The binder, a nanobody, covered a surface of helices and adjoining loops on a transposase IS30-like HTH domain-containing protein from Faecalibacterium. The structures and binding outcomes described here were all computed, not measured.

Target sequence: MGGRHLTIEDRRELEKYYLDRISVESIAETLRVHRSTIYNELRRGDTGRVDKNGNCEYSAELAQKRICDARRSIHHKKQEDTANADV

Starting nanobody: QVQLQESGGGLVQAGGSLRLSCAASAASISDYNMGWYRQAPGKERAAAAAALPGFGPRAADSVKGRFTISRDNAKNTVYLQMNSLKPEDTAVYYCAAAVPDDPYWDYWGQGTQVTVSS

Folding the sequences together gives this model.
């Protein structure tokens, strides 16, 4: 998807707002992205733990690490396997 | 509106196990974030476990490795398997549900008492 990329600062804002129980729709509006982008980001930074509100814990730092790791993996995989691209 | 009814609580000795059940009606649990909360005497209600669509199940750090949440969509039921129970697990246990797009847990059962004797 072409579009606005979340920065580490955006991810830190997401972490704060989600922990403060701001709705996904309101966070998406504030960060100027679609709601689905926030949901995908919550999965990206999912620590596997439960936060104080009973929700899946999100870590901005973990999400940032995972996106950086995925970028490296994509470059390596692209050299090996060009036939399996999904739309 | 989803309606929730817990069962399976009771008295158990330390080291023992219990399985709590949460029967849901008026809506399918497959569309909801499902969780278990507990409230010990004199303490605030706290999350024990959660199962959110699209995320793996998880448990709070205080009970990780001992408690497991699961769901059976065909029976419209959520379970909490509690193993290696300790006296500090004594609490009223609540089943809760939330719509995934809203991080508030708006739907609650009546609670079931779990008492762990030493």
């Amino acid at each position: 998807m072409g579009g606005r990329h979340l920065t580490i600062e955006d991810r830190r804002e997401l972490e704060k707002y989600y922990l403060d129980r701001i709705s996904v729709e309101s966070i998406a509006e504030t960060l100027r992205v679609h709601r689905s982008t926030i949901y995908n980001e919550l999965r990206r930074g999912d620590t596997g733990r439960v936060d104080k509100n009973g929700n899946c814990e999100y870590s901005a730092e973990l999400a940032q690490k995972r996106i950086c790791d995925a970028r490296r993996s994509i470059h390596h995989k692209k050299q090996e396997d060009t036939a399996n691209a999904d739309v | 509106q989803v309606q929730l009814q817990e069962s399976g609580g009771g008295l158990v000795q330390a080291g023992g196990s219990l399985r709590l059940s949460c029967a849901a009606s008026a809506a399918s649990i497959s569309d909801y974030n499902m969780g278990w909360y507990r409230q010990a005497p004199g303490k605030e209600r706290a999350a024990a476990a959660a199962a959110l669509p699209g995320f793996g199940p998880r448990a709070a750090d205080s009970v990780k490795g001992r408690f497991t949440i699961s769901r059976d969509n065909a029976k419209n039921t959520v379970y909490l398997q509690m193993n290696s129970l300790k006296p500090e697990d004594t609490a009223v246990y609540y089943c809760a549900a939330a719509v995934p797009d809203d991080p508030y847990w708006d739907y609650w059962g009546q609670g079931t008492q779990v008492t762990v004797s030493s």

Numbering runs sequentially along each chain, with no antibody scheme. Every substitution was in the nanobody, and each variant was compared with the baseline, the best design up to that point.

## Variant 1: position 58

With p.Arg58Glu in CDR2, computed binding went down. Arg58 had formed a salt bridge with target Asp46, hydrogen-bonded to the Arg49 backbone and lain against Gly48, Arg49, Val50 and Cys56. The variant had no reliable pose, plausibly because glutamate put a negative charge beside Asp46.

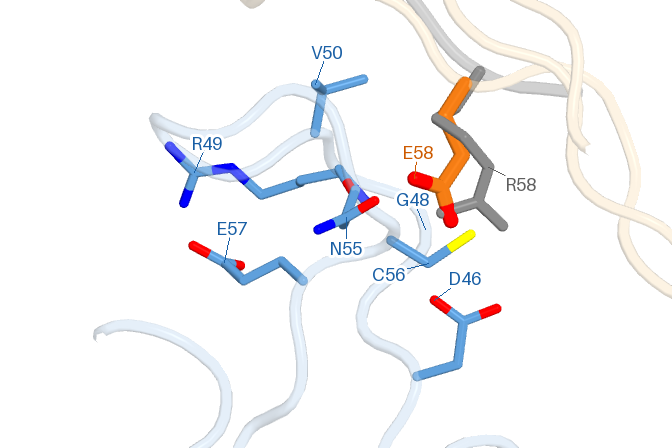
p.Arg58Glu overlaid on the baseline pose near target Asp46 and Arg49, with the old side chain gray, the new one orange and target residues blue. These views use one predicted model apiece and draw its polar contacts as dashes; some don't hold up in repeat predictions, and the text doesn't count them.

## Variant 2: position 55

The modelled interaction got weaker with p.Phe55Met in CDR2. The phenylalanine ring had rested against target Leu42, Arg43, Asp46 and Cys56. Methionine is also hydrophobic, but its flexible chain may have been a poor replacement for a broad, flat ring. Its contacts could not be assigned confidently.

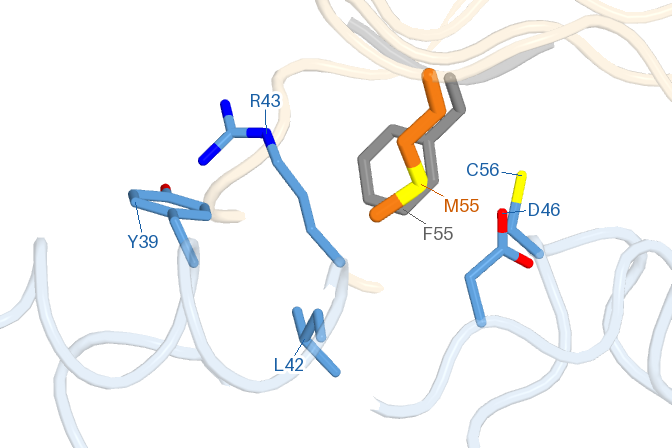
p.Phe55Met with target Leu42, Arg43, Asp46 and Cys56.

## Variant 3: positions 58, 101 and 103

Together, p.Arg58Asp, p.Asp101His and p.Pro103Ala were predicted to destabilize the complex. Besides Arg58's bridge, they removed one between CDR3's Asp101 and target Arg35, along with the proline ring that touched target Arg21 and Ser23. No dependable pose emerged, and the individual effects could not be separated.

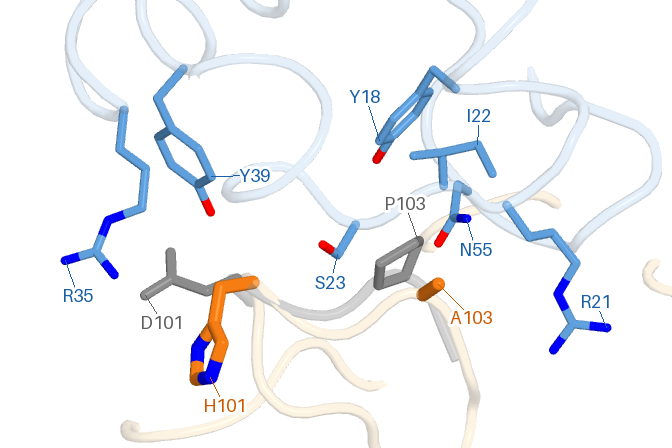
p.Asp101His and p.Pro103Ala overlaid on the baseline pose near target Arg21, Ser23 and Arg35.

## Variant 4: position 100

In CDR3, p.Pro100Leu was computed to be unfavorable. Pro100 had only grazed target Tyr39, and the variant's placement was uncertain. So little contact did not explain the result, though proline may have helped to shape the loop.

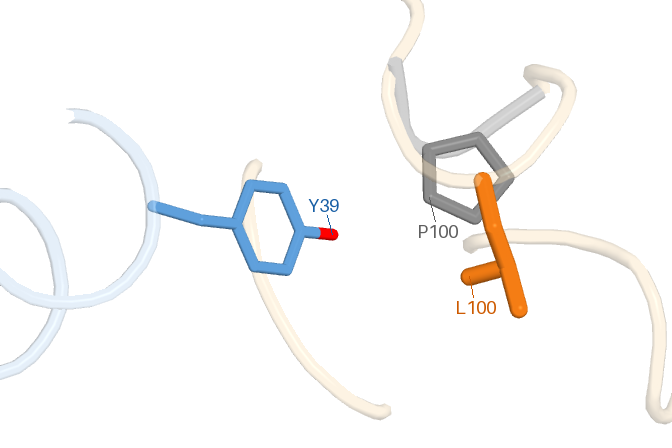
p.Pro100Leu overlaid on the baseline pose beside target Tyr39.

## Variant 5: position 54

The CDR2 substitution p.Gly54Glu was expected to reduce affinity. The glycine had made marginal contact with target Arg43. Glutamate could in principle pair with that arginine, but no trustworthy pose supported this. Perhaps the loop needed glycine's small size or backbone freedom.

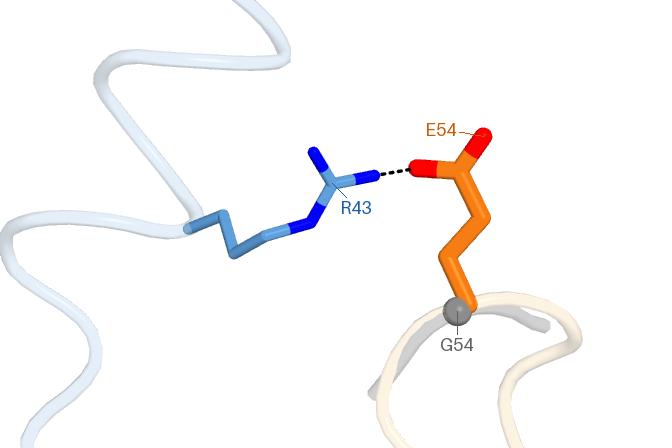
p.Gly54Glu beside target Arg43.

## Variant 6: position 59

Computed binding fell with p.Ala59Tyr in CDR2. Alanine had just brushed target Val50, and the tyrosine variant could not be placed with confidence. Crowding next to the nanobody's Arg58 was one possible cause.

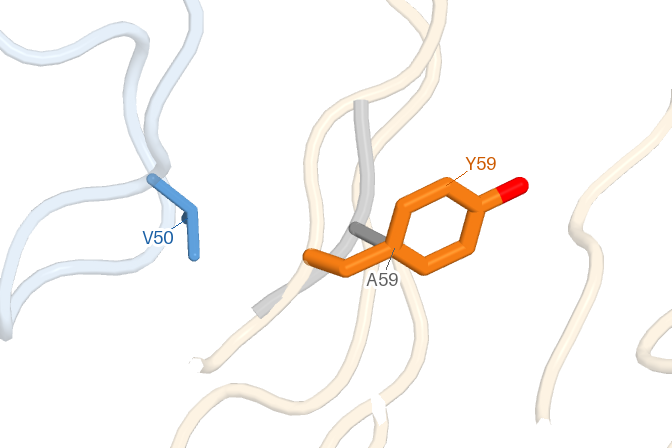
p.Ala59Tyr beside target Val50.

## Variant 7: position 54

The substitution p.Gly54Leu weakened the modelled interaction and left the pose unresolved. Both an acidic and a hydrophobic side chain had now fared worse near target Arg43, suggesting that losing glycine mattered more than the chemistry replacing it.

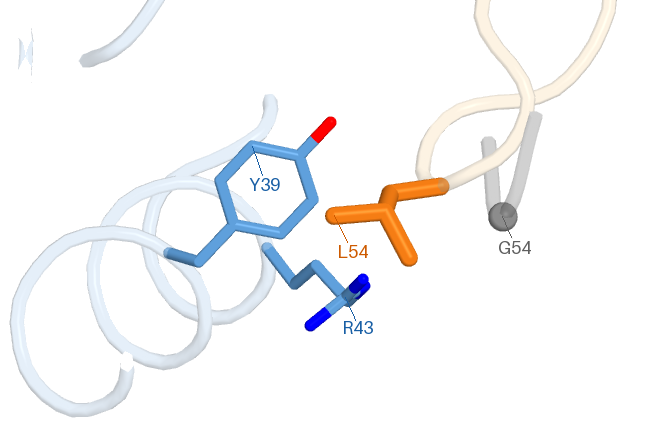
p.Gly54Leu overlaid on the baseline pose near target Tyr39 and Arg43.

## Variant 8: position 103

Introducing p.Pro103Ile was predicted to destabilize the complex. Pro103 had sat against target Arg21 and Ser23, with a backbone hydrogen bond to Asn55. No reliable new contacts were available, but isoleucine branches close to the backbone and may have fitted awkwardly.

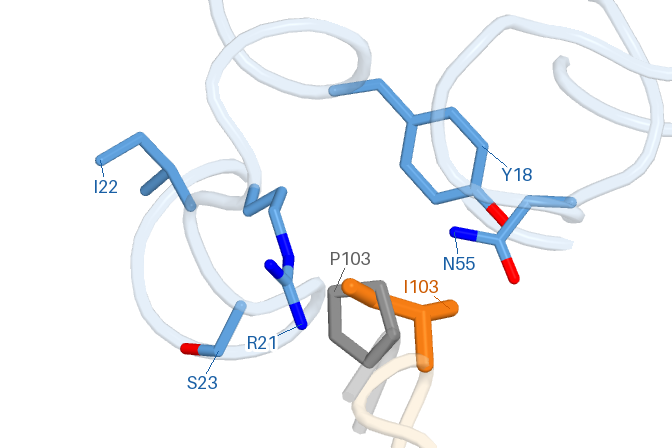
p.Pro103Ile overlaid on the baseline pose near target Arg21, Ser23 and Asn55.

## Variant 9: position 58

The conservative p.Arg58Lys was computed to be unfavorable, and its pose was uncertain. Positive charge alone was apparently insufficient. Arginine's longer reach and flat guanidinium group probably let it engage target Asp46 and the Arg49 backbone at once.

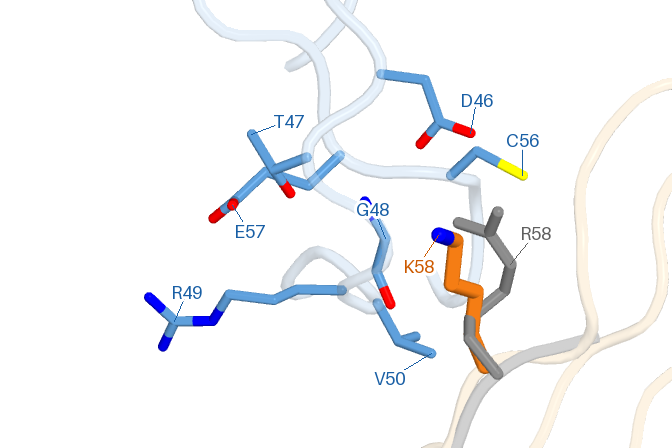
p.Arg58Lys overlaid on the baseline pose near target Asp46, Arg49 and Val50.

## Variant 10: positions 52 and 58

Pairing p.Leu52Glu with p.Arg58Lys was expected to reduce affinity. CDR2's Leu52 had made a nonpolar contact with target Cys56, which a carboxylate would seem ill-suited to replace. However, no firm pose emerged, and lysine had already done worse alone, so glutamate's effect remained unknown.

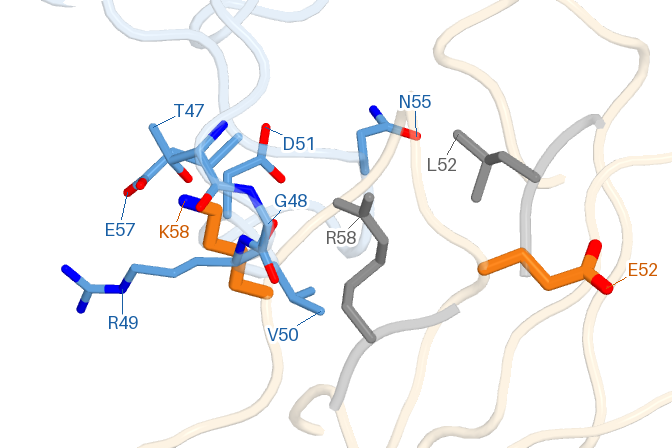
p.Leu52Glu and p.Arg58Lys overlaid on the baseline pose near target Arg49, Val50 and Asn55.

## Variant 11: positions 33, 52 and 54

With p.Asn33Ser, p.Leu52Gly and p.Gly54Leu, computed binding went down. Asn33 in CDR1 had no consistent target contact, while glycine at 52 removed the side chain touching target Cys56. The pose was unreliable, and leucine at 54, already unfavorable alone, could have accounted for the decline.

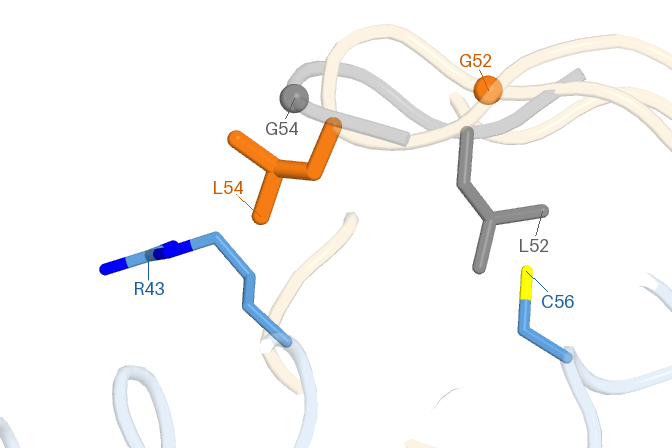
p.Leu52Gly and p.Gly54Leu with target Arg43 and Cys56.

## Variant 12: positions 52 and 104

The combination of p.Leu52Ile and p.Tyr104His was predicted to stabilize the complex. Ile52 kept the contact with target Cys56, and His104 in CDR3 lay against target Arg21 as tyrosine had. Elsewhere, Asp101 gained a backbone-to-backbone hydrogen bond with target Val24, and Pro103 reached target Ile22. CDR3 may have settled more closely, though neither substitution could be credited alone. Both entered the baseline.

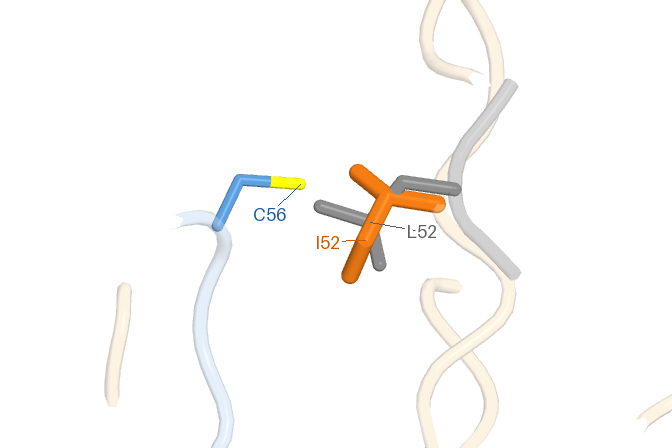
p.Leu52Ile beside target Cys56.

## Variant 13: positions 50, 105 and 106

The modelled interaction got stronger with p.Ala50Ser, p.Trp105Phe and p.Asp106Ser. In CDR2, Ala50 had only skimmed target Val50 and Gly54, whereas serine hydrogen-bonded to the target's Gly54 backbone. In CDR3, Phe105 stayed against that glycine but lost tryptophan's hydrogen bonds to target Asn55 and the Asn53 backbone. Position 106 had no steady contact before or after. The new bond may have helped, but its effect was not isolated. All three were carried forward.

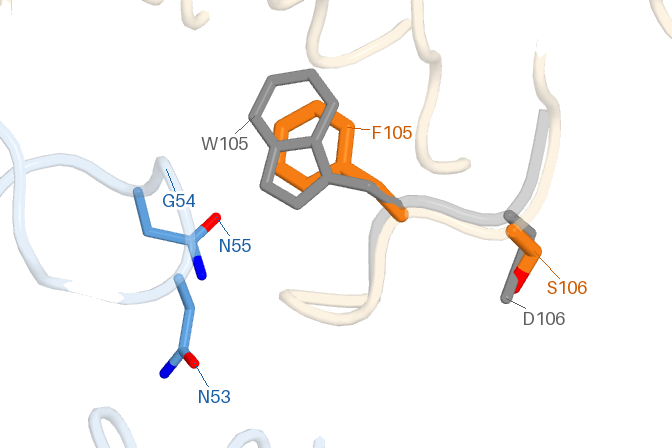
p.Trp105Phe and p.Asp106Ser with target Asn53, Gly54 and Asn55.

## Variant 14: position 103

On its own, p.Pro103Leu was expected to enhance affinity. In this baseline, proline touched target Tyr18, Arg21, Ile22 and Ser23. Leucine gave up the last two, added packing against target Asn55 and preserved the backbone hydrogen bond to it. Branching farther from the backbone may have suited this space better than isoleucine's shape, although isoleucine had been tried in an earlier baseline. Leu103 was retained.

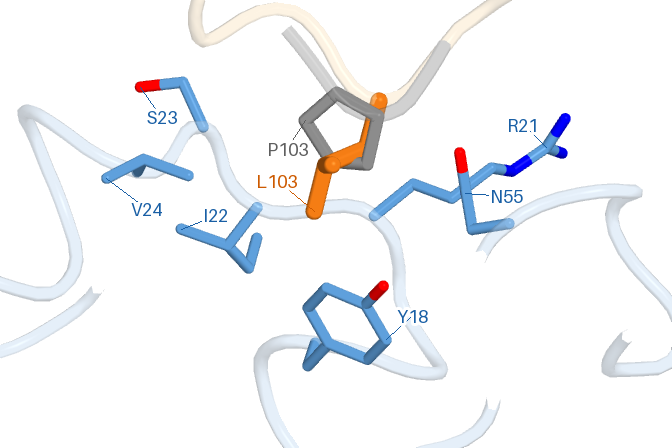
p.Pro103Leu with target Tyr18, Arg21, Ile22, Ser23 and Asn55.

## Variant 15: position 101

Computed binding was essentially unchanged by p.Asp101Gly. Glycine lost the salt bridge to target Arg35, the side-chain hydrogen bond to Tyr39 and the packing against Val24, Arg35 and Tyr39. Its backbone still bonded to Val24 and Tyr39, suggesting that the main chain did much of the work here. The baseline kept Asp101.

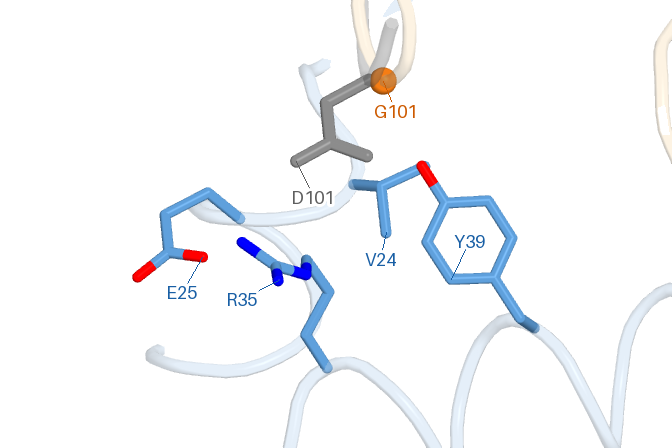
p.Asp101Gly with target Val24, Glu25, Arg35 and Tyr39.

## Variant 16: positions 55 and 103

Together, p.Phe55Tyr and p.Leu103Ile were computed to be strongly unfavorable, with no credible pose. Tyrosine added a hydroxyl to the ring that had lain against target Leu42, Arg43, Asp46 and Cys56. Isoleucine reshaped the side chain that had met target Tyr18, Arg21 and Asn55. The earlier isoleucine result made it a suspect, but either could have contributed.

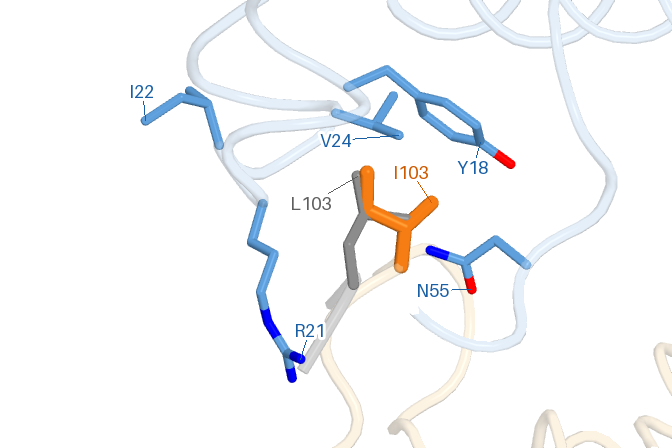
p.Leu103Ile with target Tyr18, Arg21 and Asn55.

## Variant 17: positions 101, 104 and 105

Computed binding dropped sharply with p.Asp101Phe, p.His104Tyr and p.Phe105Thr, and the pose became uncertain. Since glycine had been tolerated at 101, crowding near target Val24 and Tyr39 seemed likelier than a cost from lost charge. Threonine also removed the ring against target Gly54, while tyrosine restored the original partner of target Arg21. No single cause was established.

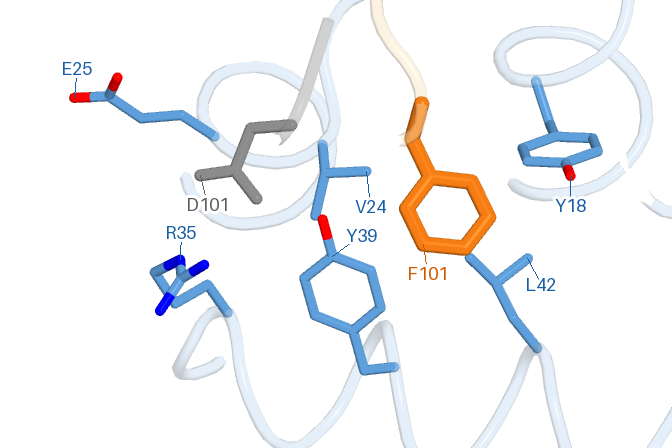
p.Asp101Phe overlaid on the baseline pose near target Val24, Arg35 and Tyr39.

## Variant 18: position 50

The substitution p.Ser50Asn was predicted to stabilize the complex. Like serine, asparagine hydrogen-bonded to the backbone of target Gly54, while the nanobody's Asp101 came close to the like-charged target Glu25. These contacts did not explain the gain, though the longer amide may have offered better bonding geometry. Asn50 joined the baseline.

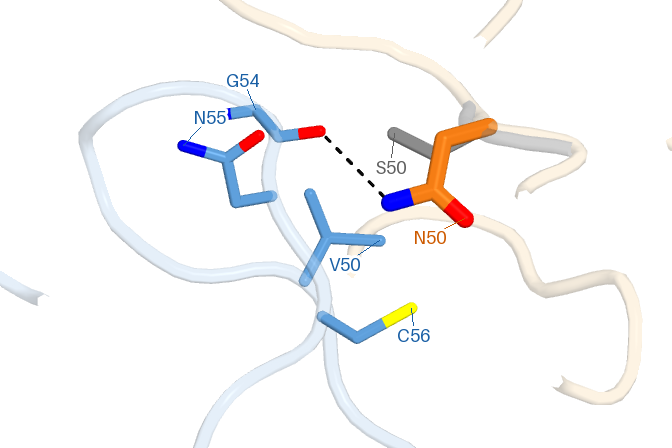
p.Ser50Asn with target Val50, Gly54, Asn55 and Cys56.

## What the predictions favored

Variant 18 was the best design overall, with a confidently modelled interface and far stronger predicted binding than the start. It carried p.Ala50Asn, p.Leu52Ile, p.Pro103Leu, p.Tyr104His, p.Trp105Phe and p.Asp106Ser.

Final nanobody: QVQLQESGGGLVQAGGSLRLSCAASAASISDYNMGWYRQAPGKERAAAANAIPGFGPRAADSVKGRFTISRDNAKNTVYLQMNSLKPEDTAVYYCAAAVPDDLHFSYWGQGTQVTVSS

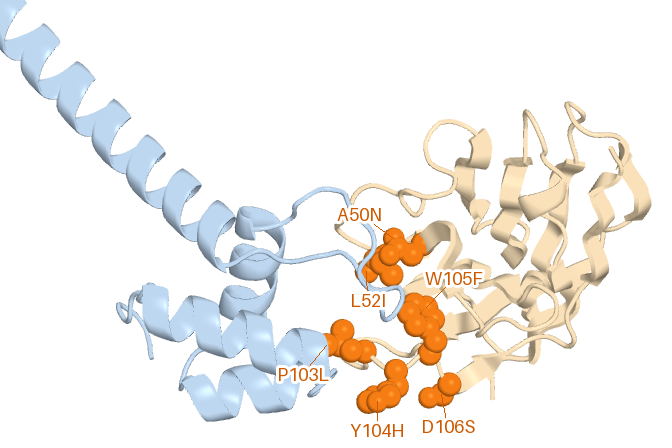
The whole final complex, with the target pale blue, the nanobody pale orange and side chains that differ from the start as orange spheres.

In CDR2, the predictions favored arginine at 58 for target Asp46 and the Arg49 backbone, and phenylalanine at 55 against target Leu42, Arg43 and Cys56. They also favored a hydrogen-bonding side chain at 50, best asparagine, facing target Gly54. An aliphatic residue at 52 covered target Cys56. Two framework residues, never varied, added support: Tyr37 bonded to the target's Asn53 backbone, and Asp61 paired with target Arg49.

In CDR3, the models preferred leucine at 103 against target Tyr18, Arg21 and Asn55. Position 101 supplied backbone bonds to target Val24 and Tyr39, with either aspartate or glycine. His104 and Phe105 were accepted, but only as parts of combinations.

The predictions argued against replacing the nanobody's Arg58, even with lysine, or its Phe55, Gly54 or Pro100, and against tyrosine at 59 or isoleucine at 103. Bulky rings at 101 also looked best avoided, although they were tried only alongside other substitutions.